# Substitutions in a nanobody against YpdB

A tryptophan at the end of a helix, just before the chain trails into its C-terminal tail, is the landmark of this site. It belongs to our target, the transcriptional regulatory protein YpdB from *Robinsoniella peoriensis*, of which the sequence below may be a single domain.

Target: MIEFTDKDVNNQLSNFLVKFGETALVRALYSYESTSPSYICKSKTKIVKLKISDIYFIESYGHHIYIHTDHGTHKKYGNLKEEESILKPFGFIRCHQSYLVSLNKIQKIEDKQIQLKNGCKIFISRNLVQNVIQLFHEWQPVIQ

Starting nanobody: EVQLVESGGGLVQAGGSLRLSCVASGILVSRYLIAWYRQPPGNERDWVATIWASSTYYADSVKGRFTVSRDNAKNTLYLQMNSLEPEDTATYYCWDMRNDIWGQGTLVTVSS

Modelled complex:
Amino acid sequence: MIEFTDKDVNNQLSNFLVKFGETALVRALYSYESTSPSYICKSKTKIVKLKISDIYFIESYGHHIYIHTDHGTHKKYGNLKEEESILKPFGFIRCHQSYLVSLNKIQKIEDKQIQLKNGCKIFISRNLVQNVIQLFHEWQPVIQ
Amino acid sequence: EVQLVESGGGLVQAGGSLRLSCVASGILVSRYLIAWYRQPPGNERDWVATIWASSTYYADSVKGRFTVSRDNAKNTLYLQMNSLEPEDTATYYCWDMRNDIWGQGTLVTVSS
Repeated sequence: MIEFTDKDVNNQLSNFLVKFGETALVRALYSYESTSPSYICKSKTKIVKLKISDIYFIESYGHHIYIHTDHGTHKKYGNLKEEESILKPFGFIRCHQSYLVSLNKIQKIEDKQIQLKNGCKIFISRNLVQNVIQLFHEWQPVIQ
Repeated sequence: EVQLVESGGGLVQAGGSLRLSCVASGILVSRYLIAWYRQPPGNERDWVATIWASSTYYADSVKGRFTVSRDNAKNTLYLQMNSLEPEDTATYYCWDMRNDIWGQGTLVTVSS
């Protein structure tokens, strides 16, 4: 973790404001905050912008889906098939009739279960086990 | 250090074609999810196409006109853009999902 002193922050901010102005600072802050690709979670009452890299898995229950992230769970009306179509290009795979999981968040696969990097465990449907294992293996970085 | 360098942008008339390149270093394009995005002037970056796990994916707006591919020997990702429209005008970026890293972008301008 990078540590800053108040003097360092104040000096850098002052130099930036003198050179570029307040509007440029606001624009830079927005640019920093929104650099990572996002997924839009719409509900009737609000729209939430989620980093794709923060999503662990999506769970279907009833007429709702639950989007489980590093920063909490987001609920919306919907179905897993639609979410699969949206998120498949970003390394999400169907592992169960009720689960869509991010390959990037899988820690290990054991005994028809996925252990995620946050400690959560989810089941793999019997007919999907080989596909999940193959895709997880293909997802692993090549050494060197 | 991971780097992505896009090239191949330029000015083209509507109906024309361009091929963009994304040369990677520090990662292997064969093993990473790499996506093409585009940022139209004054707008947010929009997803265009992704390649990973021997599969390709496309945004509806480019499906049938754009093709993503890779050359593993050159560690390069390509975006072939056909039947270009003025609405395709944008800076095109490649993105490495694992490291959350962008290239510098290459500008494509489609004149009507």

All structures here are computed, and every verdict on binding comes from a prediction about the interface rather than a measurement. Numbering runs sequentially along each chain, without an antibody scheme.

The tryptophan is Trp139, and at the start the binder's Leu33, Trp52 and Arg98 all touch it. The binder's Trp47, Thr50 and Tyr57 meet the target's Lys88–Phe90 loop, while its Tyr37, Trp95 and Trp102 gather at target Pro37. CDR1 lies along the target's tail. Each mutant is compared with the parent, meaning the best design so far.

## S30D + M97F

S30D + M97F is predicted to be beneficial and becomes the parent. In CDR3, Met97 rests against target Phe90, whereas Phe97 reaches target Ser53, Asn104 and Trp139. In CDR1, Ser30 has no steady contact and Asp30 only grazes target Val142, while binder Arg31 loses a hydrogen bond to the backbone of target Gln140. An aromatic ring beside the tryptophan plausibly helps, but the two substitutions are not tested separately.

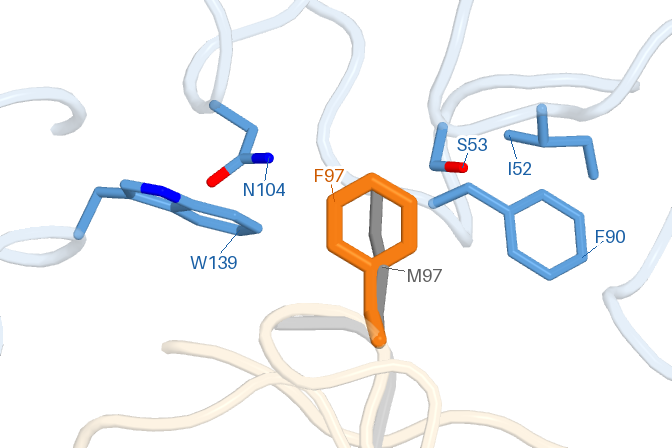
M97F beside target Ser53, Phe90, Asn104 and Trp139, with the old side chain gray, the new one orange and target residues blue. These views use one predicted model apiece and draw its polar contacts as dashes; a bond that most other predictions lack is treated as absent in the text.

## R31H + Y57N

This mutant, R31H + Y57N, is a far poorer predicted binder. In the parent, Arg31 touches target Val142, and Tyr57 of CDR2 lies against target Lys88 and Pro89. Shorter side chains may fail to cover these surfaces, but the mutant cannot be placed reliably on the target, so its contacts are unknown.

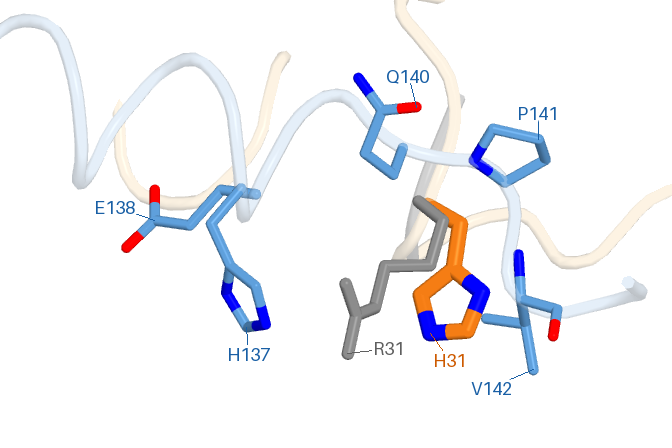
R31H laid onto the parent's pose, near target His137, Glu138 and Val142.

## F97L

On its own, F97L is predicted to be strongly deleterious. Phe97 fits against target Ser53, Asn104 and Trp139, and with leucine no dependable binding mode emerges. Since leucine is also hydrophobic, the size or flatness of the ring probably matters here.

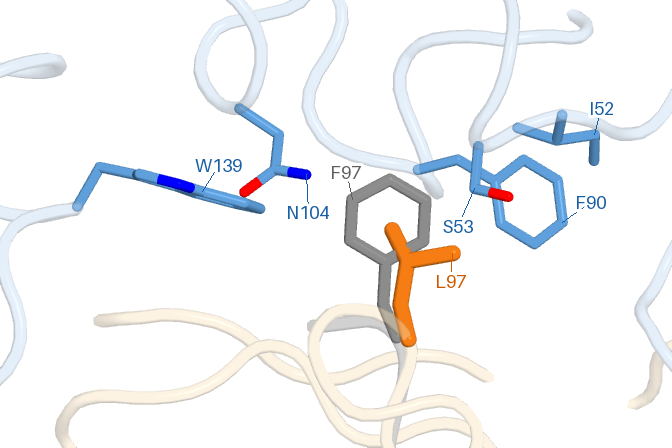
F97L overlaid on the parent's pose, among target Ser53, Asn104 and Trp139.

## Y32N + S55H

Y32N + S55H gives a better predicted binder, and both substitutions are carried forward. Asn32 in CDR1 gives up the tyrosine's contact with target Pro141. In CDR2, where Ser55 has no steady partner, His55 touches target Leu135 and hydrogen-bonds to Glu138, so its longer reach may be the advantage. The neighbors also adjust: binder Thr50 gains a hydrogen bond to the backbone of target Pro89, while binder Trp52 lets go of target Lys88 and Gly91.

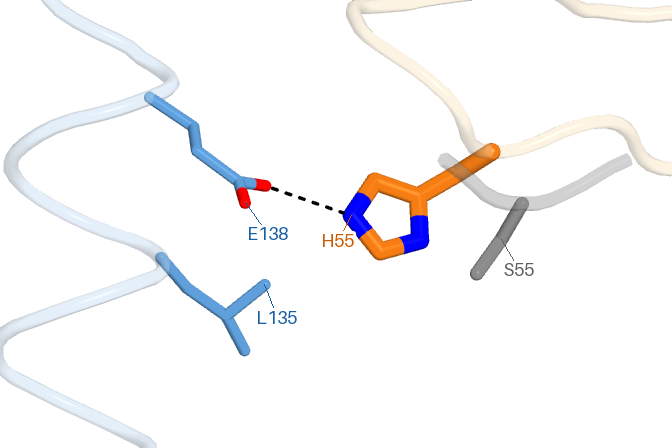
S55H with target Leu135 and Glu138.

## G26L + T50I

The pair G26L + T50I is predicted to be highly deleterious. Gly26 in CDR1 makes no lasting contact, but Thr50 in CDR2 touches target Pro89 and hydrogen-bonds to its backbone. Isoleucine has no hydroxyl to offer, and replacing glycine could strain CDR1. With no trustworthy model of the complex, either explanation remains possible.

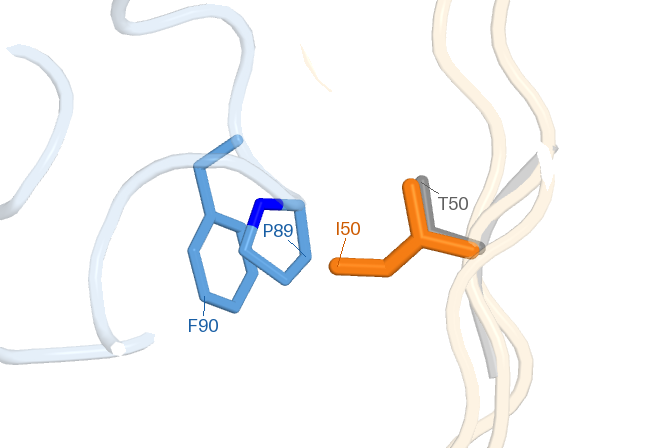
T50I placed on the parent's pose, beside target Pro89 and Phe90.

## R31T + W52Y

With R31T + W52Y, the nanobody is a much poorer predicted binder. Thr31 still touches target Val142 but lacks the arginine's contact with Pro141 and its hydrogen bond to the Gln140 backbone. Binder Trp52 spans target Leu103, Leu135, Glu138 and Trp139. Of these, Tyr52 keeps only Trp139, turning instead to target Gly91 and a hydrogen bond with the Lys88 backbone. Binder Thr50 also loses its hydrogen bond. Reduced coverage of the helix and tail is a likely cause.

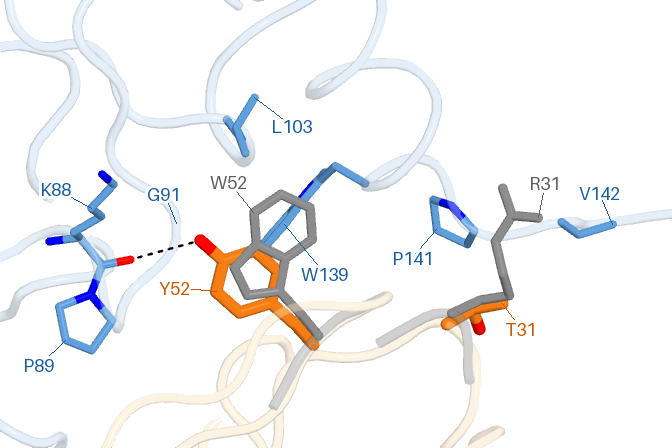
W52Y and R31T with target Lys88, Gly91, Trp139 and Val142.

## L33Q

The single substitution L33Q is predicted to be severely deleterious. Leu33 in CDR1 bridges target Phe90 and Trp139, whereas the mutant has no well-defined position on the target. We can infer that a polar amide is poorly suited to two aromatic rings, which offer little to replace its hydrogen bonds with water.

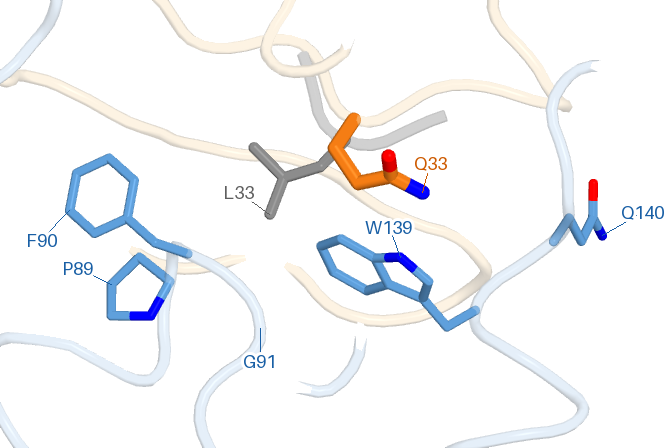
L33Q near target Phe90 and Trp139.

## A53R + Y57K

Combining A53R + Y57K in CDR2 yields a far poorer predicted binder. Ala53 just brushes target Glu138, and Tyr57 covers target Lys88 and Pro89. Lys57 would trade that ring for a positive charge near another lysine, and Arg53 may be too bulky. Both ideas are tentative because the mutant's placement is uncertain.

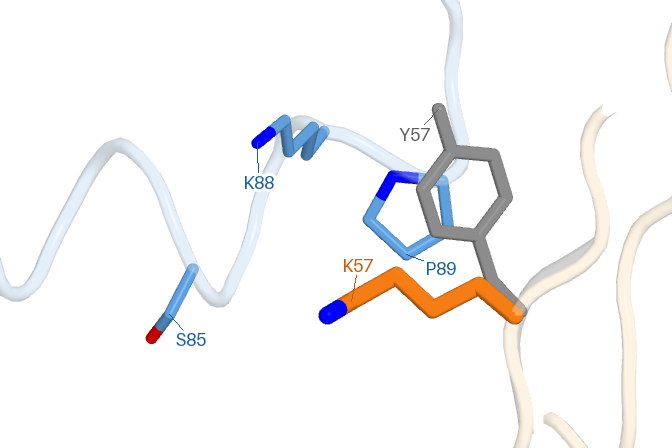
Y57K superimposed on the parent's pose, with target Ser85, Lys88 and Pro89.

## R31A + R98Y

R31A + R98Y is predicted to be strongly deleterious. Both binder arginines hydrogen-bond to the target backbone, Arg31 at Gln140 and Arg98 of CDR3 at Trp139, and both touch target Pro141. Arginine suits the free carbonyls at a helix end, which may explain the loss. The prediction settles on no credible complex, however, and neither substitution can be singled out.

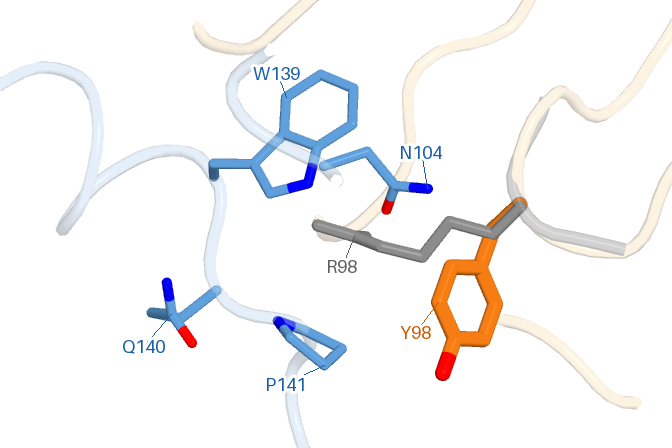
R98Y laid onto the parent's pose, near target Trp139, Gln140 and Pro141.

## I27K + L33P

The CDR1 mutant I27K + L33P is a much poorer predicted binder. Ile27 has no steady contact, and Lys27 scarcely reaches target Ile143. Pro33 keeps the leucine's contact with target Trp139 but loses Phe90. Elsewhere in the binder, Arg31 and Trp52 gain contacts while Thr50, His55 and Asp100 lose some. Taken with L33Q, this suggests that position 33 needs a nonpolar side chain long enough to reach both rings.

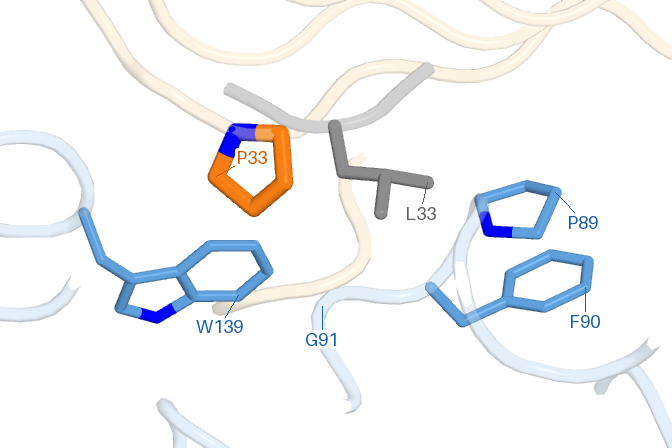
L33P with target Pro89, Phe90, Gly91 and Trp139.

## A53S + D100G

Together, A53S + D100G are predicted to be highly deleterious. Ser53 turns the alanine's faint contact with target Glu138 into a hydrogen bond, but binder His55 loses both Glu138 and Leu135. In CDR3, Gly100 forfeits the aspartate's packing and hydrogen bond with target Ser36, Trp95 leaves target Phe90, and Phe97 picks up target Ile52. The losses apparently outweigh the gains, and glycine may also loosen the loop.

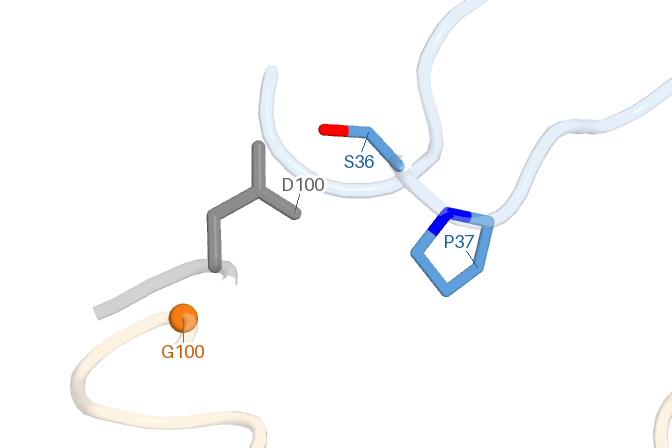
D100G beside target Ser36 and Pro37.

## V29L

V29L is predicted to be beneficial, and this mutant becomes the parent. Neither valine nor leucine at this CDR1 position makes steady contact with the target. Next door, however, Asp30 now lies against target Pro141 and Val142 and hydrogen-bonds to the Val142 backbone. The larger side chain may reshape CDR1 to fit the tail. The gain comes despite binder Thr50 losing its hydrogen bond, and binder His55 and Arg98 leaving target Leu135 and Pro141, respectively.

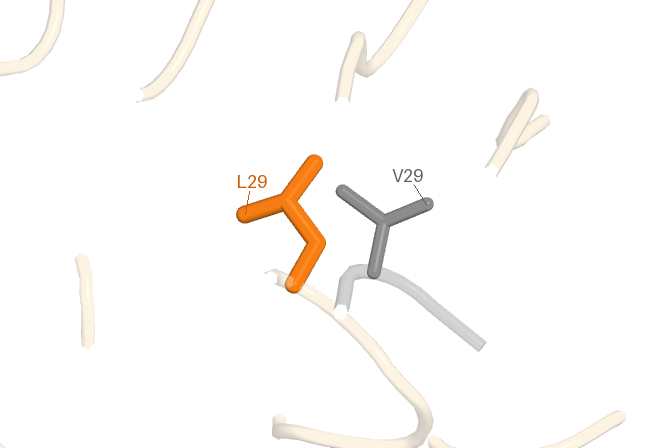
V29L, with no target residue near enough to be drawn.

## R98N

R98N is predicted to be neutral, so the parent keeps its arginine. By now Arg98 only skims target Asn104 and Trp139, so probably little is lost when Asn98 makes no steady contact. Binder Thr50 regains its hydrogen bond to target Pro89, while binder Asp100 loses a salt bridge with target Lys51, changes that may offset each other.

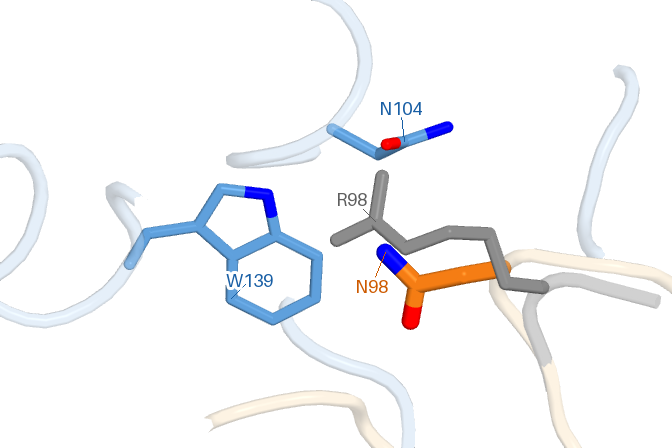
R98N near target Asn104 and Trp139.

## H55L

H55L makes a poorer predicted binder. The histidine hydrogen-bonds to target Glu138, which leucine cannot do, and Leu55 makes only glancing contact with target Leu135. Binder Trp52 gains target Gly91, but binder Asp30 loses target Pro141 and its hydrogen bond to Val142. Position 55 seems to favor a polar group that can reach the glutamate.

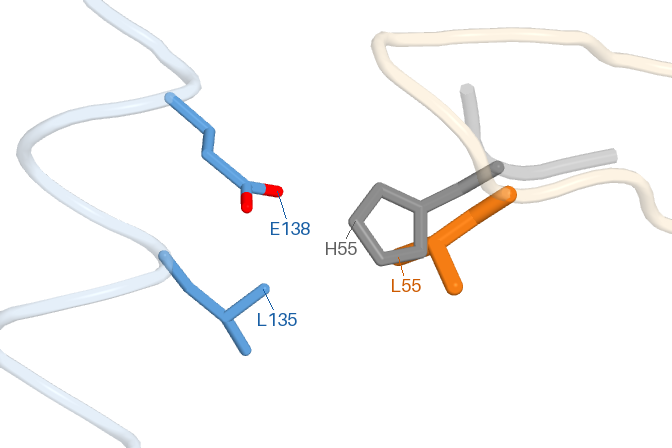
H55L with target Leu135 and Glu138.

## L28Y + R31W

In CDR1, L28Y + R31W is predicted to be strongly deleterious. Tyr28 loses the leucine's contact with target Ile143. Trp31 lies against target Pro141 and Val142, without the arginine's contact with Glu138 or its hydrogen bond to the His137 backbone. Binder Asp30 also loses its hold on target Pro141 and Val142, suggesting that the bulky rings disturb the loop's fit.

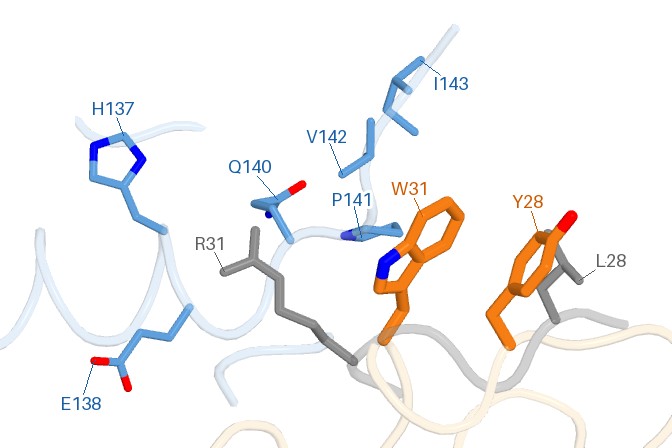
R31W and L28Y along target His137, Glu138, Pro141, Val142 and Ile143.

## The final design

The best design overall carries V29L + S30D + Y32N + S55H + M97F. It is a far better predicted binder than the start, and its interface is modelled with confidence.

Final nanobody: EVQLVESGGGLVQAGGSLRLSCVASGILLDRNLIAWYRQPPGNERDWVATIWASHTYYADSVKGRFTVSRDNAKNTLYLQMNSLEPEDTATYYCWDFRNDIWGQGTLVTVSS

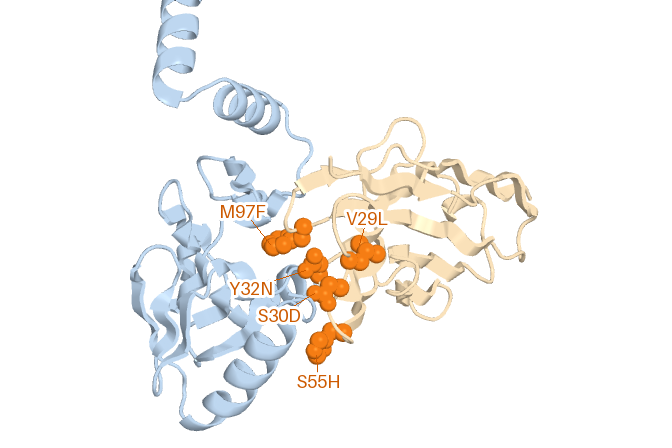
The whole final complex, with the target pale blue, the binder pale orange and side chains that differ from the start as orange spheres.

## What this target wants

The predictions favor a hydrophobic center around target Phe90 and Trp139, with leucine at binder position 33 and an aromatic ring at 97. At the rim, they favor a hydrogen-bonding side chain such as His55 facing target Glu138. Binder Leu29 seems to help indirectly, by setting Asp30 against the target's tail. Single substitutions support the choices at 29, 33, 55 and 97.

Paired substitutions argue less firmly for keeping the binder's Arg31 at the helix end, broad Trp52 against the helix, Thr50 and aromatic Tyr57 at target Pro89, and acidic Asp100 near target Ser36 and Lys51. Binder position 98 tolerates asparagine in the final design.

The predictions disfavor glutamine or proline at 33 and leucine at 55 or 97. Replacing Arg31 also looks risky: every mutant that does so is a far poorer predicted binder, although each carries a second substitution.